Tuning a minibinder against a bacterial DUF433 protein

A tryptophan stood out on one helix of the target, a bacterial DUF433 domain-containing protein, offering a broad aromatic face amid charged neighbors. The 66-residue minibinder met this region with two helices and their connecting loop. Nothing was measured in a lab: the structures and the effect of every mutation were computed.

Target sequence: MSQTSVEYVCRTDAGGWRISGTRVSLDSVIYAYWEGKSPEAIVEEFPALMPEQVYGTVAFYLRHRSEIDRYLQEQETRWNQLRQASEAQHGPLLDRLRAARKPKSAEEHP

Starting binder: SEQREFFNDVYAMFQLAIALGDLRQAKKIAKMYVPDLELAVEELKEEGEDEELIKEIEEAIKLMKQ

The two are predicted to dock like this:
């Protein structure tokens, strides 16, 4: 029987990584892995995944660590920039909404 | 309105994360901003206007919590 290769992750049109056959990003699985979650816990968080796909994604990451670490850093920077721009644009509203939060739960008496 | 512009930006970020298949970022955006969207809905209700915007935000919150 000839050996076959299994590709657990694939590139997206936008240049990211996705778990093959799903809409779940490699990023999602690797960050959960870094948090210390077991493959079983990750499947519960992302029900579209089978345990084999989680293990395969982690193996892929470990094999390509330098490239994927760099990719993950770049993605996080991009998202932080988007978030920070939005926070700057909506700062006064956010300050008002958060300050007008209903009487604090801490005032909920003893 | 301020609330519409904020809602549009947050929801656009959420939709972008979904389109990219970045479910982690989609969940982060929801966790971070759904409480603020709920506060924006409450503010709009107290003002007694913008029922269409209120419905839009409430529907978006339902999707973002999935």
């Amino acid at each position: 029987m000839s050996q076959t290769s299994v590709e657990y992750v694939c590139r997206t049109d936008a240049g990211g990584w996705r778990i093959s056959g799903t809409r779940v990003s490699l990023d999602s699985v690797i960050y959960a892995y870094w948090e210390g979650k077991s493959p079983e816990a990750i499947v519960e968080e992302f029900p579209a995944l089978m345990p084999e796909q989680v293990y395969g994604t982690v193996a892929f990451y470990l094999r390509h660590r330098s490239e994927i670490d760099r990719y993950l850093q770049e993605q996080e920077t991009r998202w932080n920039q988007l978030r920070q721009a939005s926070e700057a644009q909506h700062g006064p509203l956010l300050d008002r909404l958060r300050a007008a939060r209903k009487p604090k739960s801490a005032e909920e008496h003893p | 309105s301020e609330q519409r512009e904020f809602f549009n930006d947050v929801y656009a970020m959420f939709q972008l994360a979904i389109a990219l298949g970045d479910l982690r970022q989609a969940k982060k955006i929801a966790k971070m901003y759904v409480p603020d969207l709920e506060l924006a809905v409450e503010e709009l209700k107290e003002e007694g206007e913008d029922e269409e915007l209120i419905k839009e935000i409430e529907e978006a919150i339902k999707l973002m919590k999935q």

The tryptophan was the target's Trp79. Each step mutated the current lead, initially the starting binder, and was compared with it.

The first step was p.Ala19Phe, in the binder's first helix, where alanine grazed the target's Arg18 and Arg23. The predicted binding outcome was a wash. Phenylalanine only brushed the target's Ala14 and Arg18, apparently finding no pocket to fill.

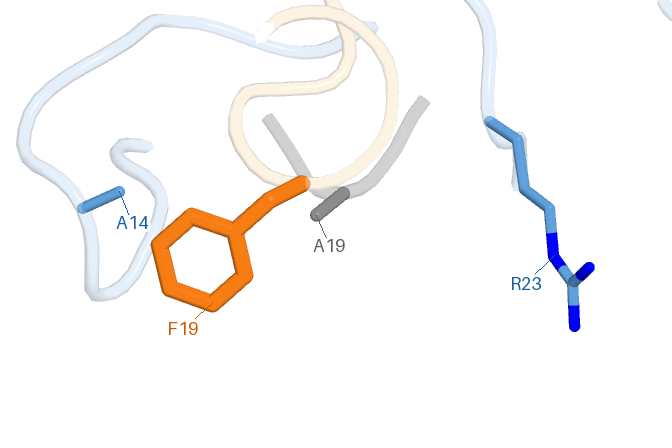
Binder mutation p.Ala19Phe near target Ala14 and Arg23, with the old side chain gray, the new one orange and target residues blue. Only one of the repeated predictions is pictured each time, with dashes for its possible hydrogen bonds; the description keeps to bonds found in a majority of the models.

Next came p.Ala17Val + p.Leu39Ala. Ala17 rested on the target's Trp79, and Leu39, in the second helix, on its Leu97 and Arg101. This variant was a drop, predicted to bind worse. Val17 had no steady contact, Ala39 kept only Leu97, and the binder's Asp22 lost its hydrogen bond to Trp79. Either a branched residue crowding the tryptophan or reduced packing at 39 could have been responsible.

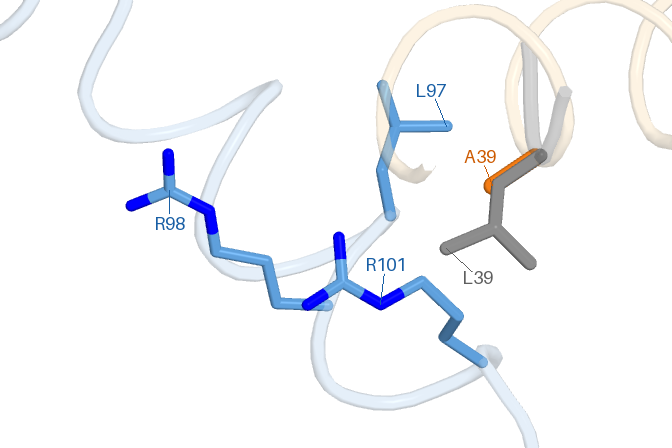
Binder mutation p.Leu39Ala with target Leu97, Arg98 and Arg101.

In p.Met13Glu + p.Ala17Glu + p.Ile18Ala + p.Asp22Asn, the old residues lay against the target's Leu82, Arg83 and Ser86 (Met13), Trp79 (Ala17) and, faintly, Arg23 (Ile18). Asp22 hydrogen-bonded to Trp79 near the target's like-charged Asp27. Predicted binding was weaker. Glu17 formed a salt bridge with the target's Arg78, but Glu13 kept only Leu82, and the binder's Leu16 came off Trp79. New charges probably compensated poorly for lost nonpolar packing.

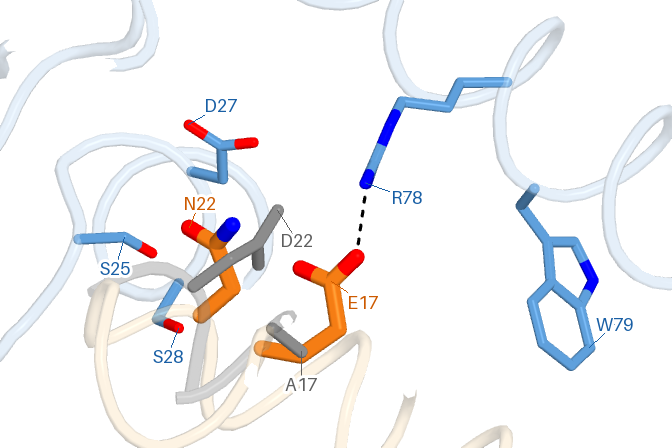
Binder mutations p.Asp22Asn and p.Ala17Glu with target Ser25, Asp27, Ser28, Arg78 and Trp79.

The following step was p.Asp9Ser + p.Arg24His + p.Ile29Thr + p.Leu39Ser. Asp9 hydrogen-bonded to the target's His90, Arg24 engaged its Ser28, Tyr31 and Glu76, Ile29 touched Trp79, and Leu39 covered Leu97 and Arg101. The computed outcome was a gain, and this became the current lead. Ser9 hydrogen-bonded to the target's Ser86 and Ser39 to its Leu97 backbone, while His24 stayed on Tyr31 and Thr29 grazed Arg83. Smaller polar side chains may have let the helices settle better, though no single mutation could be credited.

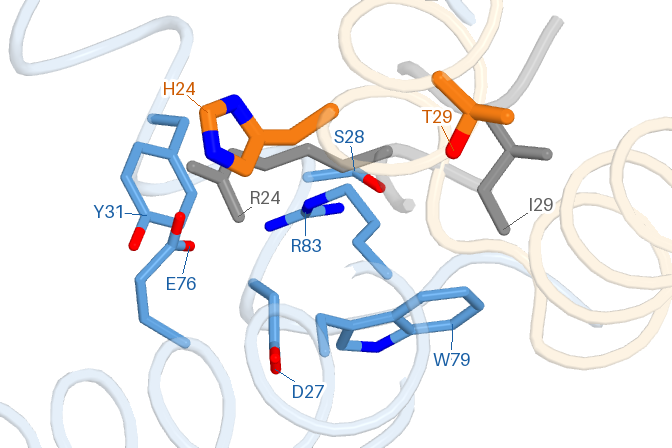
Binder mutations p.Arg24His and p.Ile29Thr with target Asp27, Ser28, Tyr31, Glu76, Trp79 and Arg83.

Then came p.Lys31Arg + p.Glu43Met, both in the second helix. Lys31 had no steady partner, while Glu43 formed a salt bridge with the target's Arg96. The variant showed no predicted gain or loss and was set aside. Arg31 remained unengaged and Met43 leaned on the target's Leu97, perhaps trading the ion pair for packing of similar value.

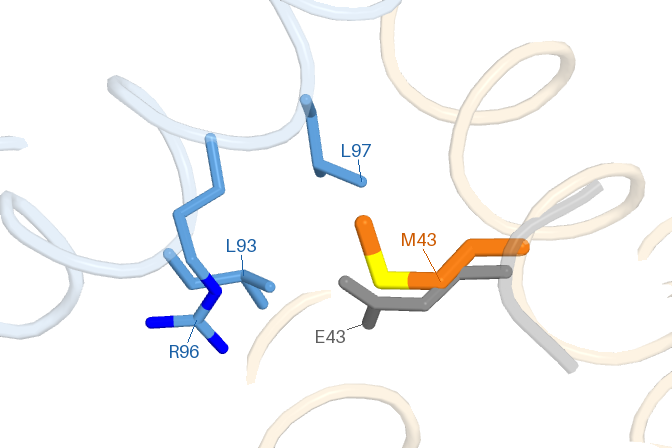
Binder mutation p.Glu43Met with target Leu93, Arg96 and Leu97.

At the end of the first helix, p.Leu20Glu replaced a leucine skimming the target's Arg18, Arg23, Ser25 and Trp79. Modelled binding stayed about the same. Glu20 paired with the target's Arg78, but exposed salt bridges compete with water and often add little.

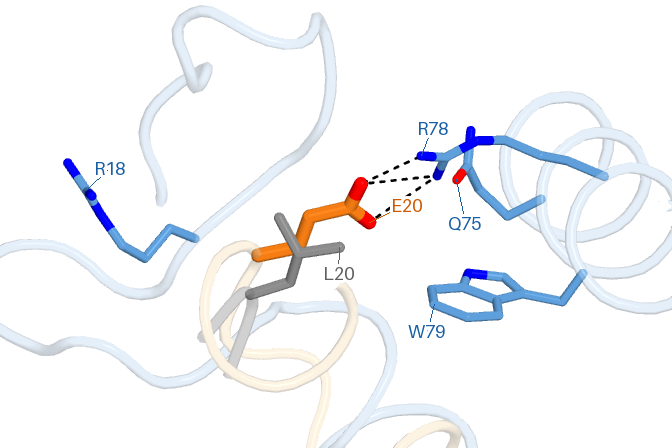
Binder mutation p.Leu20Glu with target Arg18, Gln75, Arg78 and Trp79.

The next combination was p.Ala17Gly + p.Gly21Gln + p.Tyr33Glu + p.Ser39Thr. Ala17 sat on the target's Trp79, and the loop's Gly21 made backbone hydrogen bonds to its Ser25 and Ser28. Tyr33 touched the target's Arg83 and hydrogen-bonded to Glu87, while Ser39 held the Leu97 backbone. The predicted outcome was a large loss. All those hydrogen bonds disappeared, Gly17 hardly reached Trp79, and Glu33 had no steady contact, possibly repelled by Glu87. The damage was too widespread to assign to one mutation.

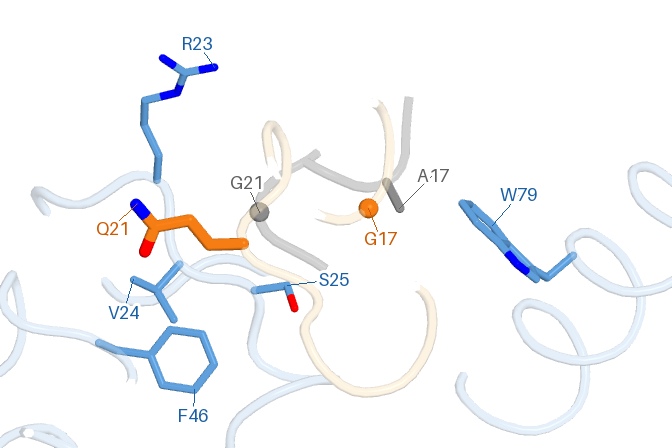
Binder mutations p.Gly21Gln and p.Ala17Gly with target Arg23, Val24, Ser25, Phe46 and Trp79.

With p.Met13Leu + p.Ala19Asp, the residues replaced were a methionine against the target's Leu82 and Arg83 and an alanine just reaching its Arg18 and Arg23. The variant was predicted neither to gain nor to lose. Leu13 kept both partners and Asp19 had none, suggesting that another hydrophobic residue could serve at 13 and that 19 mattered little.

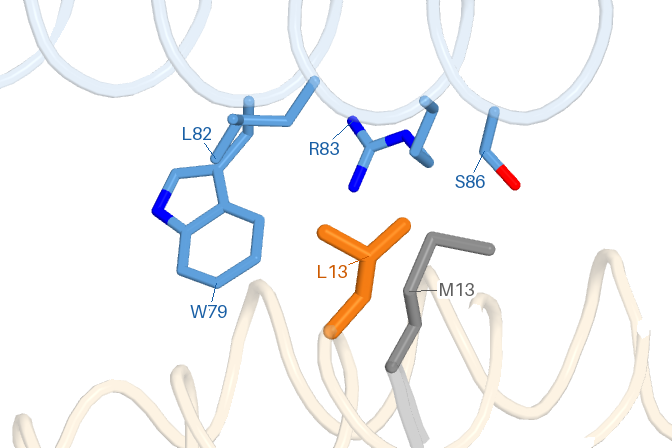
Binder mutation p.Met13Leu with target Trp79, Leu82, Arg83 and Ser86.

Next was p.Asp22Asn + p.Tyr33Phe. Asp22 still sat near the target's Asp27, and Tyr33 lay on its Arg83 and Glu87, hydrogen-bonding to the latter. Binding was predicted to be stronger, making this the current lead. Asn22 hydrogen-bonded to Asp27, Phe33 kept the packing without the hydroxyl, and the binder's Thr29 gained a hydrogen bond to Arg83. Replacing charge repulsion with an amide donor was a plausible reason, although the mutations were not separated and Asn22 had earlier appeared in a weaker combination.

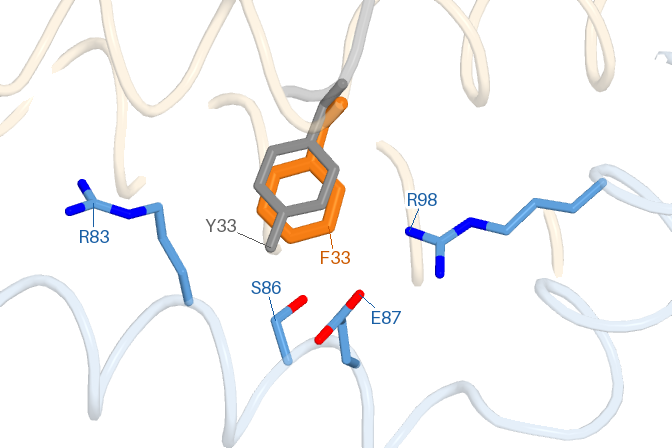
Binder mutation p.Tyr33Phe with target Arg83, Ser86, Glu87 and Arg98.

The step p.His24Trp + p.Gln25Asn + p.Thr29Ile + p.Pro35Gln changed the second helix. His24 and Gln25 hydrogen-bonded to the target's Glu76, and Gln25 and Thr29 to its Arg83. His24 also touched Tyr31, Gln25 touched Trp79, and Pro35 grazed Arg101. The computed outcome was a heavy loss. Trp24, Ile29 and Gln35 all added packing, but neither Trp24 nor the shorter Asn25 bonded to Glu76, and Ile29 could not hydrogen-bond to Arg83. The binder also lost its Lys27 salt bridge to the target's Glu45 and its Ser39 bond to Leu97. Extra bulk apparently could not replace this polar network.

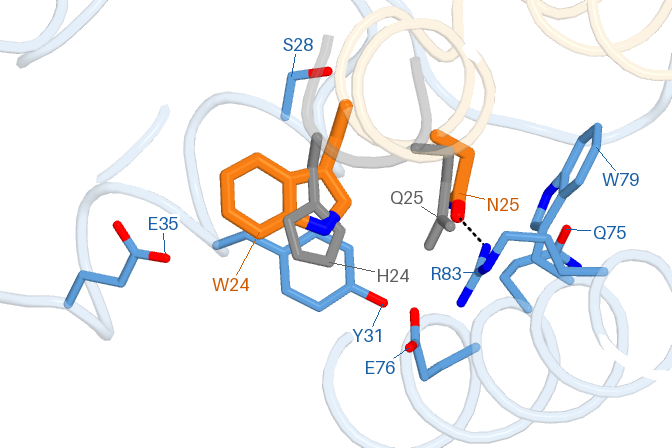
Binder mutations p.His24Trp and p.Gln25Asn with target Ser28, Tyr31, Glu35, Gln75, Glu76, Trp79 and Arg83.

Then came p.Glu5Tyr + p.Ala17Asp + p.Ile18Leu + p.Gln25His. Glu5 and Ile18 only brushed the target's His90 and Arg23, respectively, while Ala17 and Gln25 lay on its Trp79, with Gln25 also bridging Glu76 and Arg83. This variant was a drop, predicted to bind far worse. Asp17 scarcely touched Trp79, the binder's Leu16 left it too, and His25 kept Glu76 but lost Arg83. A carboxylate beside the aromatic ring was a likely contributor, as was the broken bridge.

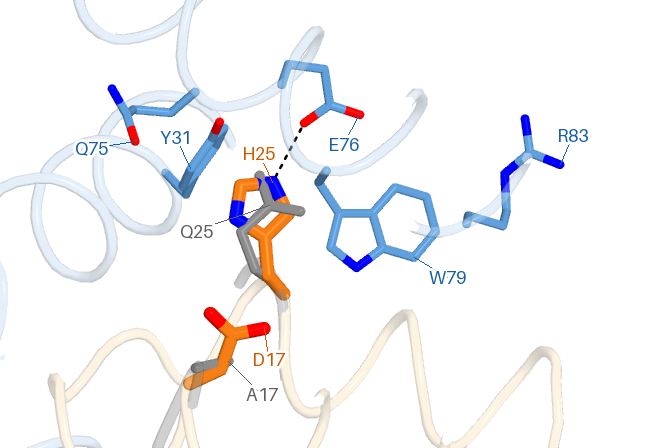
Binder mutations p.Gln25His and p.Ala17Asp with target Tyr31, Gln75, Glu76, Trp79 and Arg83.

The single mutation p.Glu2Gln altered a glutamate that rested on the target's Leu93 and paired with its Arg96. Expected binding was essentially the same. Gln2 kept the packing and hydrogen-bonded to Arg96, so the charge seemed dispensable.

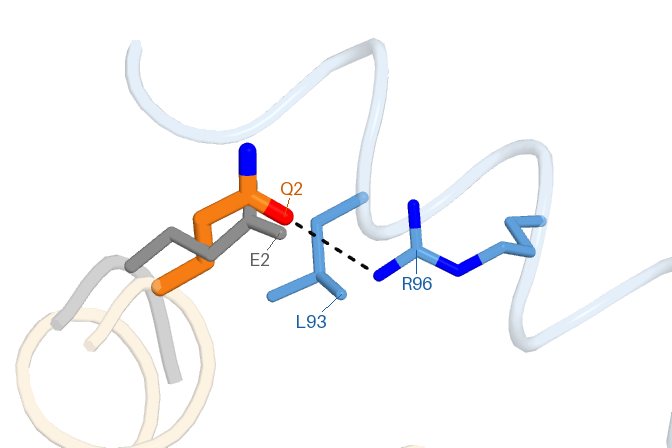
Binder mutation p.Glu2Gln with target Leu93 and Arg96.

In p.His24Val + p.Ser39Trp, the histidine touched the target's Tyr31 and bonded to Glu76, while the serine touched its Leu97 and Arg101 and bonded to the Leu97 backbone. The predicted outcome was a loss. Val24 contacted the target's Ser28 and Tyr31, and Trp39 kept both neighbors, but each gave up its hydrogen bond. The binder's Ala40 also left Leu97, perhaps pushed away by the large ring.

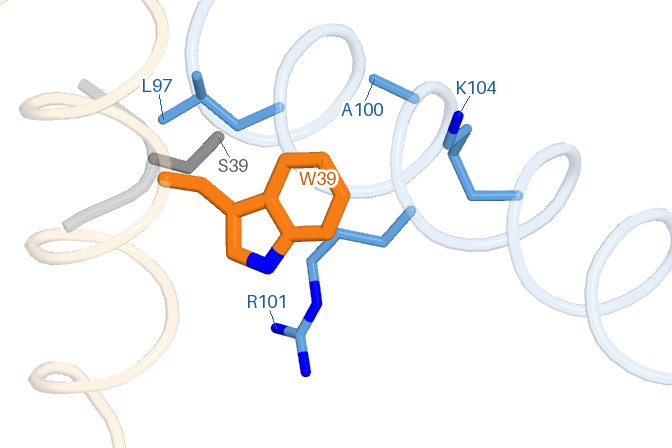
Binder mutation p.Ser39Trp with target Leu97, Ala100, Arg101 and Lys104.

At the start of the second helix, p.Leu23Tyr replaced a leucine that lay on the target's Phe46 and made a backbone hydrogen bond to its Ser28. The variant was a keeper, predicted to bind better, and became the current lead. Tyr23 preserved both contacts and also packed against Ser28. This gain belonged to one mutation, probably because the broad ring covered that surface more fully.

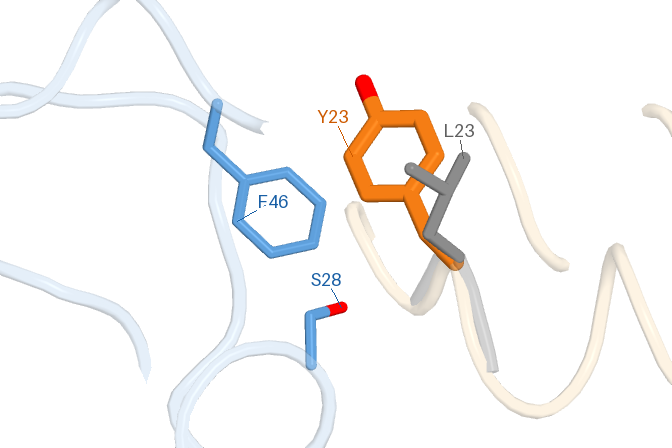
Binder mutation p.Leu23Tyr with target Ser28 and Phe46.

Next came p.Leu16Asn + p.Gly21Gln + p.Ser39Tyr + p.Glu43Lys. Leu16 touched the target's Trp79, Gly21 bonded to its Ser25 and Ser28, Ser39 to the Leu97 backbone, and Glu43 paired with Arg96. Predicted binding was much weaker. Asn16 hardly reached Trp79, Gln21 kept Ser25 but lost Ser28, and Tyr39 packed without the hydrogen bond. Lys43 gave up the salt bridge, bringing positive charge toward an arginine-rich stretch. Any of these could have contributed.

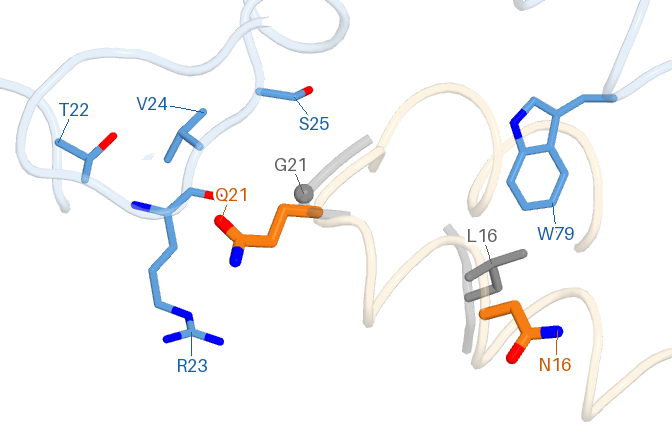
Binder mutations p.Gly21Gln and p.Leu16Asn with target Thr22, Arg23, Val24, Ser25 and Trp79.

In p.Glu5Ser + p.Val10Ile + p.Ala19Ser + p.Lys27Arg, the first three residues merely grazed the target's His90, Ser86 and Arg18, respectively. Lys27 paired with its Glu45, near the like-charged Lys37. The modelled outcome was a wash. The marginal contacts stayed marginal and Arg27 kept the salt bridge, so little changed chemically at the interface.

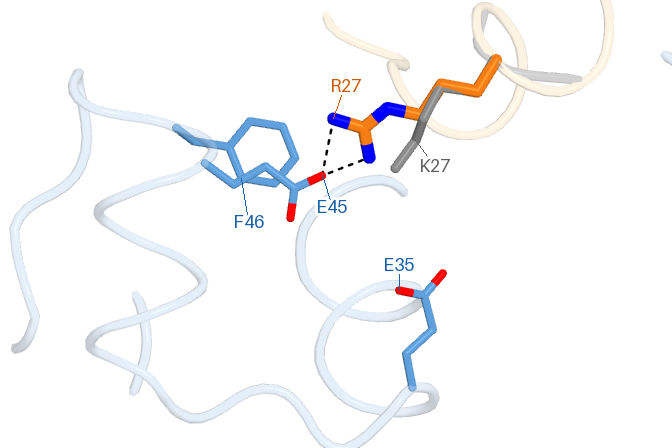
Binder mutation p.Lys27Arg with target Glu35, Glu45 and Phe46.

The best design overall carried p.Asp9Ser + p.Asp22Asn + p.Leu23Tyr + p.Arg24His + p.Ile29Thr + p.Tyr33Phe + p.Leu39Ser. It was predicted to bind far better than the start, with a confidently modelled interface.

Final binder: SEQREFFNSVYAMFQLAIALGNYHQAKKTAKMFVPDLESAVEELKEEGEDEELIKEIEEAIKLMKQ

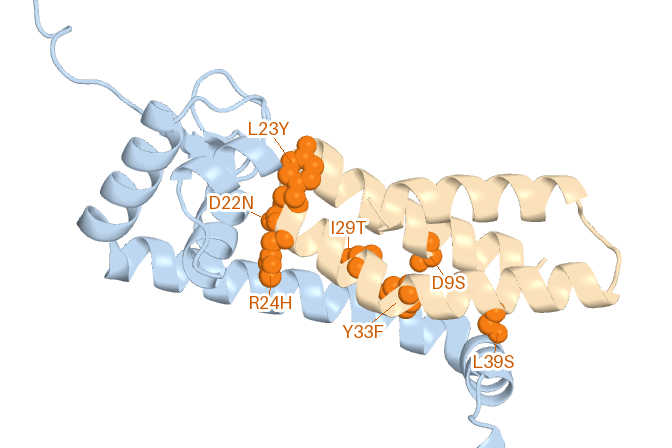
The whole final complex, with the target pale blue, the binder pale orange and side chains that differ from the start as orange spheres.

The predictions favored nonpolar cover for the target's Trp79, supplied by binder Leu16 and Ala17, beside methionine or leucine at 13 against the target's Leu82. They favored glycine at binder position 21 for backbone bonding, asparagine at 22 facing the target's Asp27, and tyrosine at 23 against its Ser28 and Phe46. Only that tyrosine's benefit was isolated; most other preferences were inferred from combinations.

Around the target's Glu76 and Arg83, the predictions favored hydrogen bonding from binder His24, Gln25 and Thr29, with Phe33 packed nearby. Along the target's Ser86 to Arg101 stretch, the preferred binder offered Phe6 to the leucines, small hydroxyl side chains at 9 and 39, and Asp36 and Glu43 to the arginines. Binder positions 2, 5, 10, 19, 20 and 31 tolerated change. The predictions argued against replacing Ala17 or Gly21, putting an acid opposite the target's Asp27 or Glu87, and trading hydrogen bonds at binder positions 24, 29 or 39 for hydrophobic bulk.